The target was a DNA primase/nucleoside triphosphatase C-terminal domain-containing protein from Micrococcaceae, possibly just one domain of it.

Target sequence: MEHEQIESFLNEAVSADPGADEGLSRDELFGLYTSWCFLNQRKPVADSVLWAKLRERQINPDHNTLAMIGPAAADYILASAPAIT

Starting nanobody (VHH) binder: EVQLLESGGGLVQPGGSLRLSCAASGFTLSKKSMSWVRQAPGKGPEWVSGINGSGGTKYYADSVKGRFTISRDNSKNTLYLQMNSLRAEDTAVYYCARPGHSSPEGGFGYRGQGTLVTVSS

This is the structural model for those sequences.
Amino acid sequence: MEHEQIESFLNEAVSADPGADEGLSRDELFGLYTSWCFLNQRKPVADSVLWAKLRERQINPDHNTLAMIGPAAADYILASAPAIT
Amino acid sequence: EVQLLESGGGLVQPGGSLRLSCAASGFTLSKKSMSWVRQAPGKGPEWVSGINGSGGTKYYADSVKGRFTISRDNSKNTLYLQMNSLRAEDTAVYYCARPGHSSPEGGFGYRGQGTLVTVSS
Repeated sequence: MEHEQIESFLNEAVSADPGADEGLSRDELFGLYTSWCFLNQRKPVADSVLWAKLRERQINPDHNTLAMIGPAAADYILASAPAIT
Repeated sequence: EVQLLESGGGLVQPGGSLRLSCAASGFTLSKKSMSWVRQAPGKGPEWVSGINGSGGTKYYADSVKGRFTISRDNSKNTLYLQMNSLRAEDTAVYYCARPGHSSPEGGFGYRGQGTLVTVSS
């Protein structure tokens, strides 16, 4: 259940680019994951579980080449944008 | 301070073209993964395109692939979206955005106020 959820998130919301020199931070990854969970009507797991699953996939949450894509990226970007002040 | 300013939207006929611009200040645009997202009236947000921080790899939603091109001009610190073969379903407010560092509950990713693209005969 947790394994399938996180694998679906990784398949749908991120893309790896091995040529990139900058990727997503922990905060960006968890925020994106939370947005993905919201859109897919899933409960997010604790961030420590997310990091453990990323490491199983050989993905370092502190040093990666991930880019955000798809509907979760749009939700994260628009939900996190500053309100008009 | 970080700011993003979208421009280039307007009214265009189906089949037409527009080029959107996003002028960035307060950070070096070429060092960040950047995205274009859009939101049509009464609909949820839609991710359109992205470009990685090293300036190499470009990503597109299936709905725009082959019609839209993301690019950037590092000397002007500006991100672009070239939109060709526009359709009525492309009507939306378009935002450029960079991911931000923030809390997991909903941090600040930076985006501009948006630029409206209306595709109508």

The site included an acidic loop around target Asp17, Asp21 and Glu22, nearby Glu28, a strand at Leu66–Met68, and the helix and tail spanning Pro71–Ile84. Numbering is sequential along each chain, not by an antibody scheme. All structures and binding outcomes were computed, not measured.

## Candidate 1

K32R/S33R put arginines into CDR1 of the starting design, the first baseline, which had no reliable pose to show contacts. Predicted binding was reduced. The pose stayed uncertain, leaving the loss unexplained, and the edits were dropped.

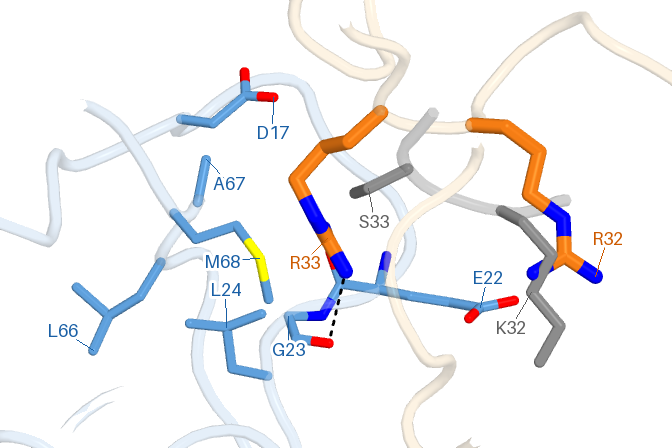
K32R/S33R near target Asp17, Glu22 and Ala67, with old side chains gray, new ones orange and target residues blue. Dashes in these pictures mark polar contacts in a single prediction; the text goes by what most predictions agree on, which may be fewer bonds.

## Candidate 2

P104S replaced a CDR3 proline whose contacts were likewise unknown. The edit was predicted to be neutral. The binder still could not be placed with confidence, and proline stayed.

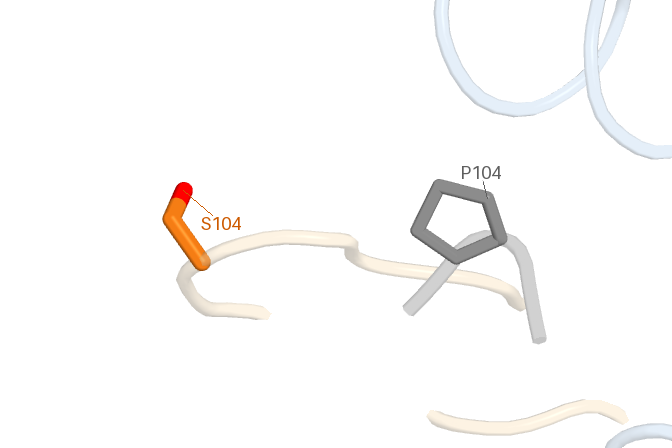
P104S, with the old binder laid onto the new pose and no target residue nearby.

## Candidate 3

G53S/S54R/S102T altered CDR2 and CDR3 of the same unplaced baseline. The modelled interaction got much stronger, and this became the baseline.

A defined pose emerged in which binder Ser53 hydrogen-bonded to target Asp17 and the backbone of Gly19 and Ala20. Binder Arg54 and Thr102 only grazed the target. A small hydroxyl plausibly suited this loop, although no edit was tested alone.

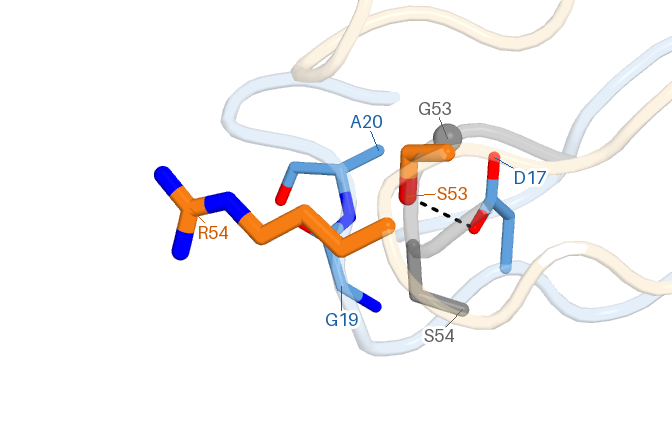
G53S/S54R near target Asp17, Gly19 and Ala20, with the old binder laid onto the new pose.

## Candidate 4

S33Y/P99N replaced a serine hydrogen-bonded to target Asp17 and a CDR3 proline that brushed target Leu24 and Met68. Predicted binding improved, and both edits were kept.

Binder Tyr33 lay against target Asp17, Ala67 and Ile69, while binder Asn99 hydrogen-bonded to the target backbone at Leu66 and Met68. Engaging this strand probably outweighed a lost bond from binder Tyr59 to target Ser15.

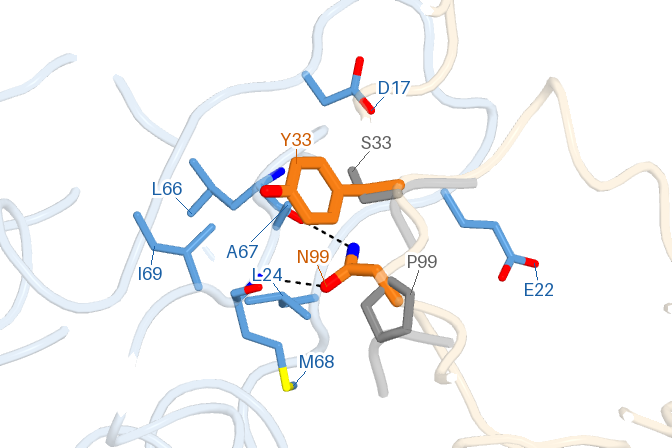
S33Y/P99N near target Asp17 and Leu66–Ile69.

## Candidate 5

H101K changed a CDR3 histidine that rested on target Leu24 and Ser25 and bonded through its backbone to target Glu28. Predicted binding was unchanged, so histidine stayed. Lysine preserved the bond, which needs no particular side chain, and leaned on Glu28 instead.

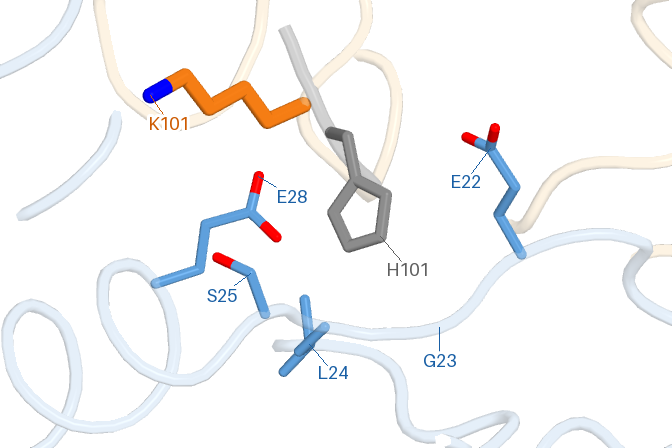
H101K near target Leu24, Ser25 and Glu28.

## Candidate 6

H101T/F108M replaced that histidine and a phenylalanine that skimmed target Pro82. The pair was predicted to be neutral and was set aside. Threonine held the backbone bond to target Glu28, and methionine found no lasting partner, suggesting that neither old side chain was essential here.

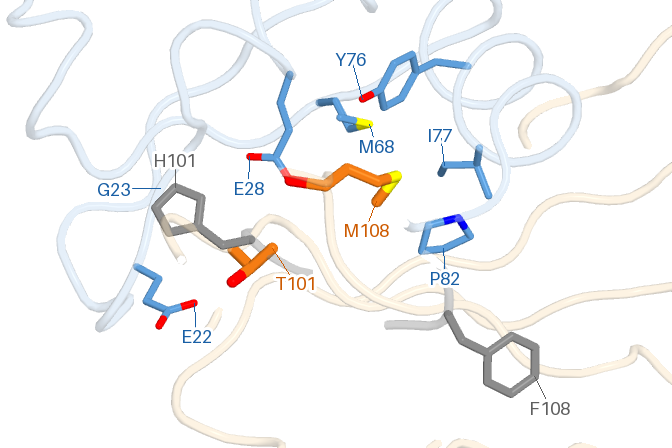
H101T/F108M near target Glu28, Tyr76 and Pro82.

## Candidate 7

S53V/Y110F removed hydroxyls from the serine bonded to the target's Asp17 loop and from a CDR3 tyrosine that bonded to target Glu28 and touched Tyr76. The modelled interaction was about as strong, and the baseline stood.

Valine kept a backbone bond to target Asp17 and nestled against the loop, perhaps substituting packing for hydrogen bonding. Phenylalanine made no persistent contact.

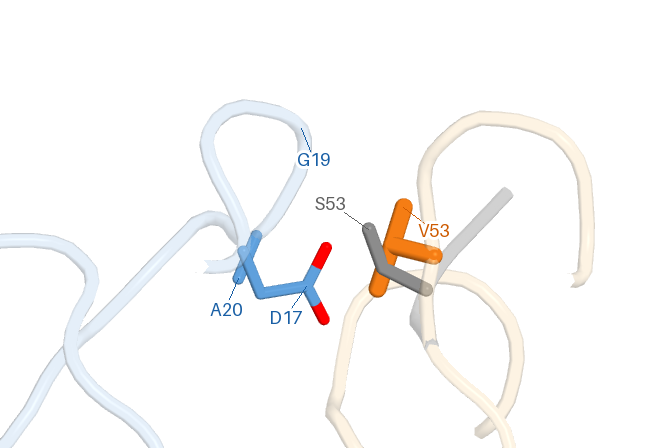
S53V near target Asp17, Gly19 and Ala20.

## Candidate 8

Y33H/S53D/Y110T changed the same serine and tyrosine, plus the ring lying on target Asp17, Ala67 and Ile69. Predicted binding was sharply reduced, and the edits were discarded. No reliable pose remained. Repulsion between binder Asp53 and target Asp17 was a plausible cause, but losing either tyrosine could have contributed.

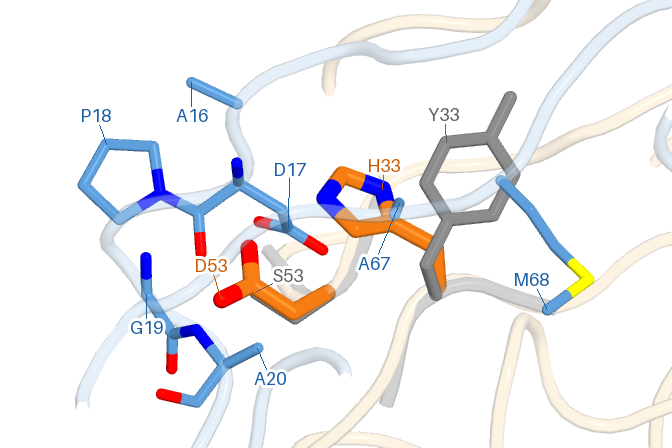
Y33H/S53D near target Asp17 and Ala67, with the variant laid onto the earlier pose.

## Candidate 9

K31N/N99D replaced a CDR1 lysine touching target Asp21 and the asparagine bonded to the target strand. The modelled interaction got weaker, so neither was kept.

Binder Asn31 retained its contacts, but Asp99 lost the strand bonds and Lys32 lost its salt bridge to target Glu22. Aspartate lacks the amide's hydrogen-bond donor and adds negative charge near an acidic loop, which may explain the decline.

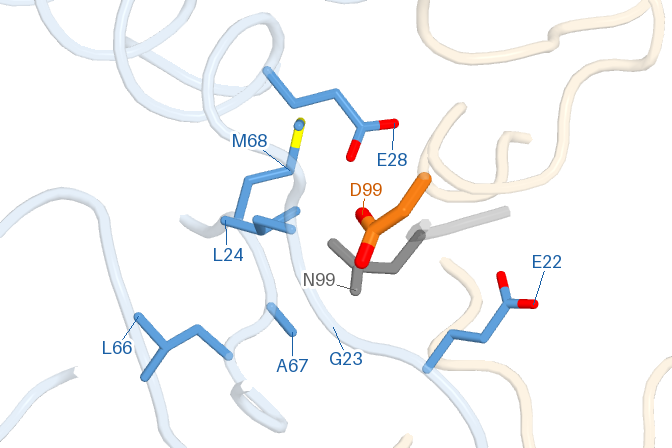
N99D near target Leu24, Leu66 and Met68.

## Candidate 10

R98Y replaced a CDR3 arginine in marginal contact with target Glu22. It was predicted to be deleterious and was dropped. Tyrosine found no stable partner, and binder His101 lost its backbone bond to target Glu28. The arginine may have supported CDR3's shape or supplied favorable charge.

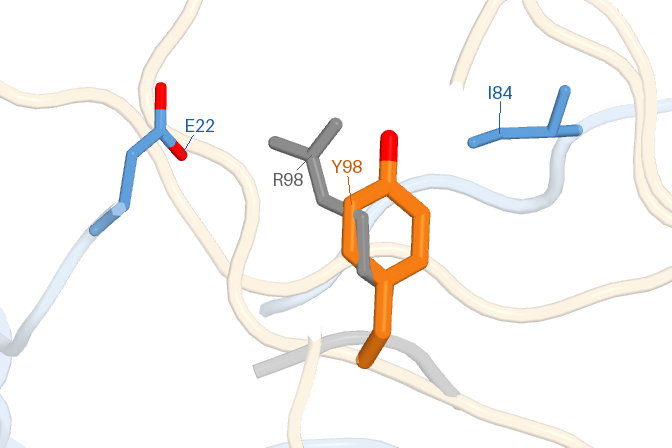
R98Y near target Glu22 and Ile84.

## Candidate 11

S53H/H101Q exchanged the serine at target Asp17 and the histidine at target Leu24, Ser25 and Glu28. Predicted binding was reduced, and the baseline held. Binder His53 still bonded to target Asp17, and binder Gln101 to target Glu28. A bond to the target's Ala20 backbone disappeared, but candidate 7 had tolerated that, so the cause was unclear.

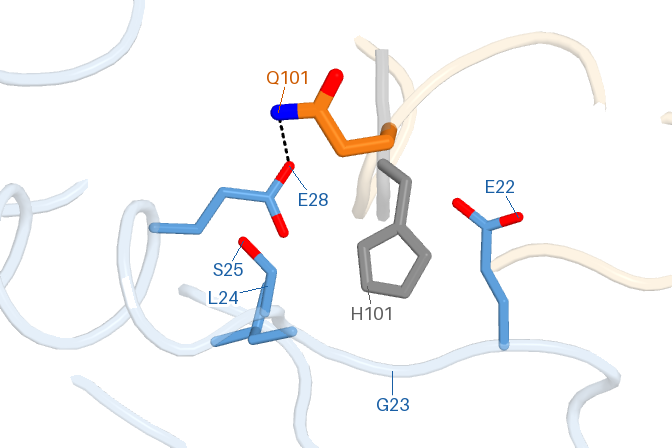
H101Q near target Leu24, Ser25 and Glu28.

## Candidate 12

S53N/G107F enlarged that serine and a CDR3 glycine that grazed target Ala81 and Pro82. The modelled interaction got far weaker, and the pair was rejected. The pose became uncertain. Either larger side chain might have crowded the interface, or CDR3 may have needed glycine's flexibility.

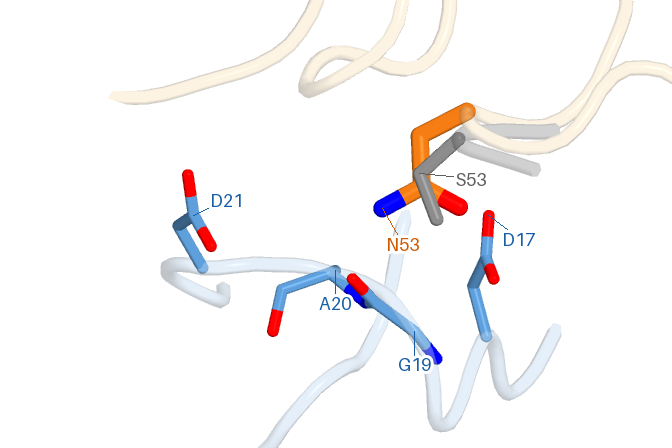
S53N near target Asp17, Ala20 and Asp21.

## Candidate 13

N99P/H101G removed the amide bonded to the target strand and the ring resting on target Leu24 and Ser25. Predicted binding was reduced, and both edits were dropped. Proline touched target Met68 and Ile77, while glycine's backbone bonded to target Gly23 instead of Glu28. Proline cannot donate hydrogen bonds, so losing those to the strand was a likely cost.

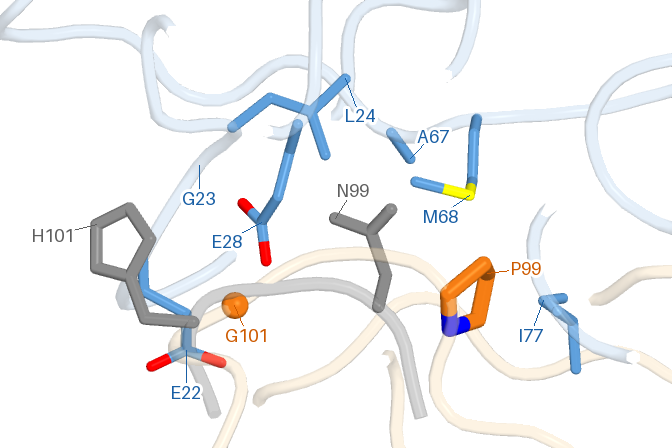
N99P/H101G near target Gly23, Met68 and Ile77.

## Candidate 14

S53G/T102L replaced the loop-binding serine and a threonine that brushed target Glu28. The combination was predicted to be deleterious and was not kept. Glycine retained only its backbone bond to target Asp17, and leucine made no lasting contact. Unlike valine, glycine offered no packing to offset the missing hydroxyl, which may have mattered.

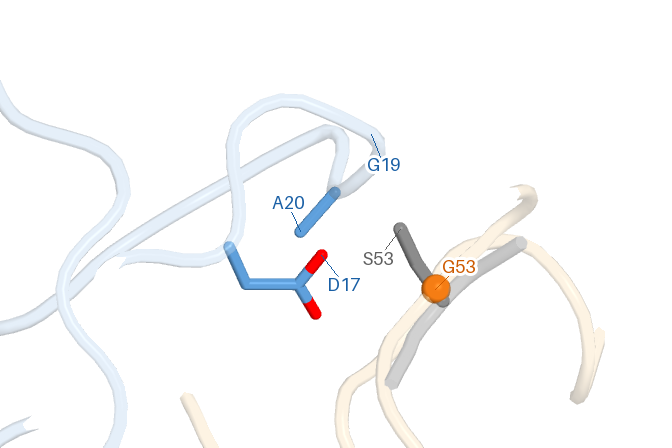
S53G near target Asp17, Gly19 and Ala20.

## Candidate 15

K31Y/A97L added bulk at residues touching target Asp21 and Ile77, respectively. The modelled interaction weakened, leaving the baseline in place. Both positions kept their partners, but binder Lys32 lost its packing against target Asp21, as did binder Val37 against target Ile77. The larger residues may have displaced their neighbors.

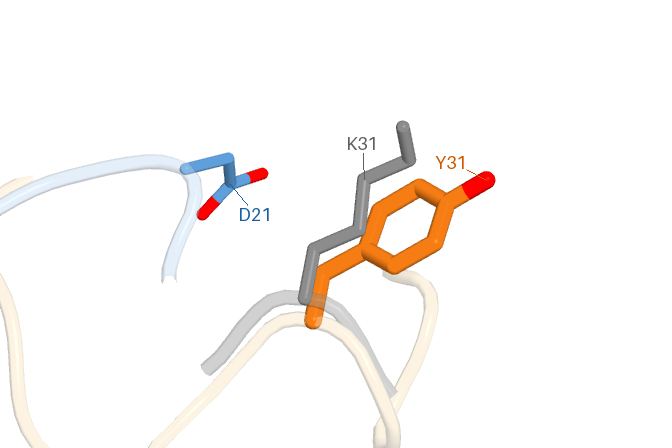
K31Y near target Asp21.

## Candidate 16

Y110M replaced the tyrosine that bonded to target Glu28 and lay against Tyr76. This edit was predicted to be beneficial and entered the baseline. Methionine had no consistent target contact, so its own contacts did not explain the gain.

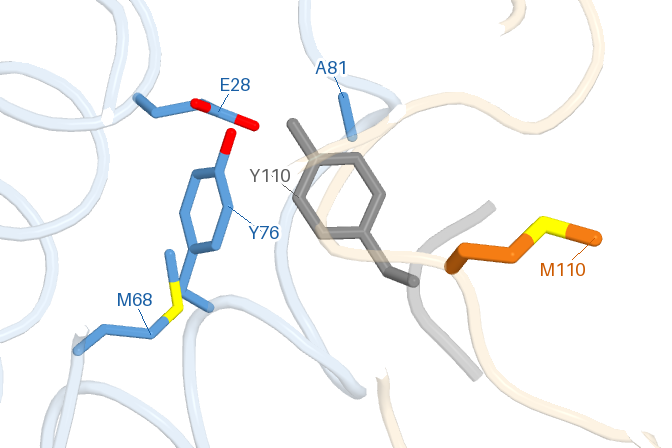
Y110M near target Glu28, Met68 and Tyr76.

## Candidate 17

K31S/F108G shortened the lysine at target Asp21 and removed a ring that now rested on target Tyr76, Ala81 and Pro82. Predicted binding improved, and both edits were carried forward.

Binder Ser31 kept the backbone pairing with target Asp21 and added a side-chain hydrogen bond. Binder Gly108 only skimmed target Pro82, while binder Met110 reached target Met68. The new bond, extra room for methionine, or both could have helped.

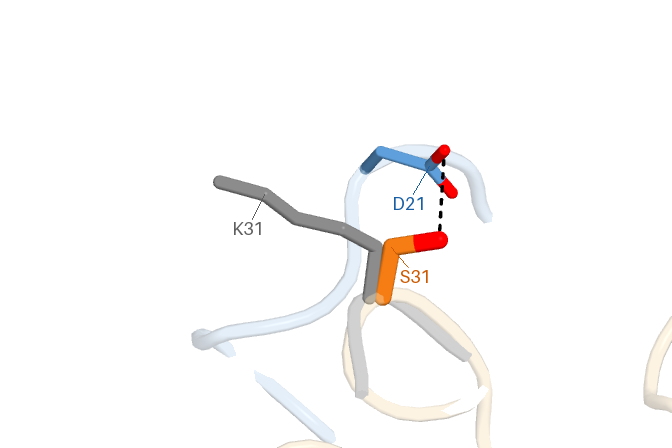
K31S near target Asp21.

## Candidate 18

H101K/E105P replaced the histidine, now hydrogen-bonded to target Tyr76 as well as Glu28, and a CDR3 glutamate with no regular partner. The modelled interaction got weaker, and the edits were dropped. Lysine kept only the backbone bond to Glu28, and proline gained no contact. H101K had earlier been neutral, so the lost Tyr76 bond or a stiffer loop was the likely cause.

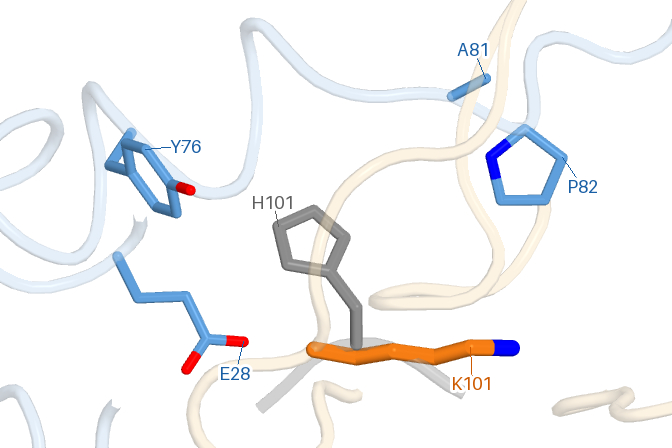
H101K near target Glu28 and Tyr76.

## Candidate 19

K32W/T57P changed a lysine salt-bridged to target Asp21 and Glu22 and a CDR2 threonine without lasting contacts. Predicted binding was unchanged, and the baseline was retained. Tryptophan lay against target Glu22, while binder Arg54 formed a salt bridge to target Asp21, possibly compensating for the lysine.

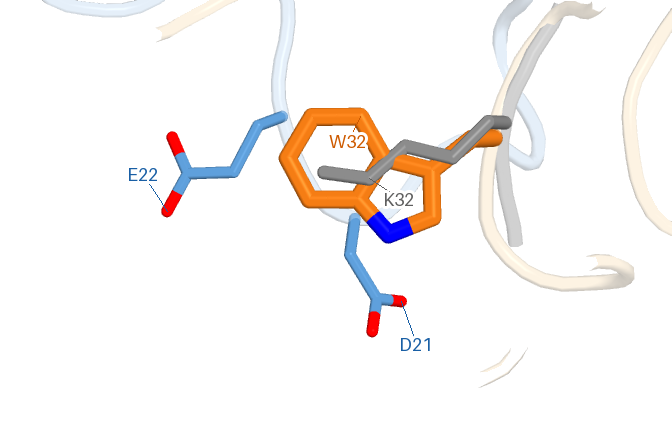
K32W near target Asp21 and Glu22.

## The final design

Candidate 17 was best overall, carrying K31S/S33Y/G53S/S54R/P99N/S102T/F108G/Y110M. Its interface was confidently modelled, and predicted binding was greatly improved over the start.

Final sequence: EVQLLESGGGLVQPGGSLRLSCAASGFTLSSKYMSWVRQAPGKGPEWVSGINSRGGTKYYADSVKGRFTISRDNSKNTLYLQMNSLRAEDTAVYYCARNGHTSPEGGGGMRGQGTLVTVSS

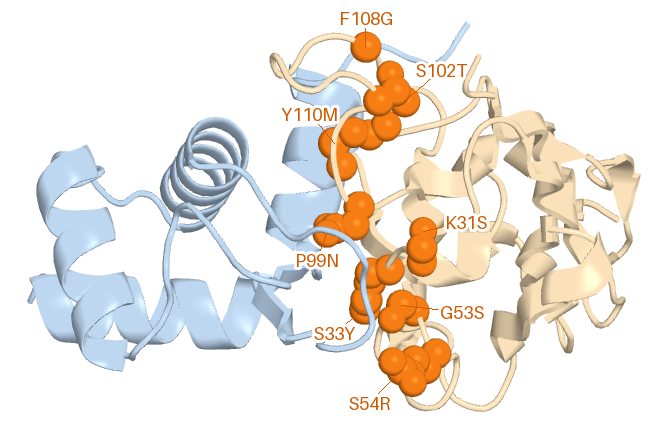
The final complex, with the target pale blue, the binder pale orange and side chains differing from the start as orange spheres.

At the target's acidic loop, the predictions favored small hydrogen-bond donors, binder Ser31 and Ser53, although Val53 was tolerated. Along the target strand they favored an aromatic ring at binder position 33 and a neutral amide at 99. Binder His101 engaged target Glu28 and Tyr76, and flexible, nonpolar Met110 lay against target Met68, Tyr76 and Ala81. Unedited framework residues, including binder Val37, Pro45, Trp47, Tyr95 and Arg111, covered the target's largely hydrophobic stretch from Ile69 to Ile84.

The predictions disfavored tyrosine in place of binder Arg98. With less certainty, because the edits came in groups, they also argued against aspartate at binder positions 53 or 99, glycine, histidine or asparagine at 53, proline at 99, and extra bulk at 31, 97 or 107.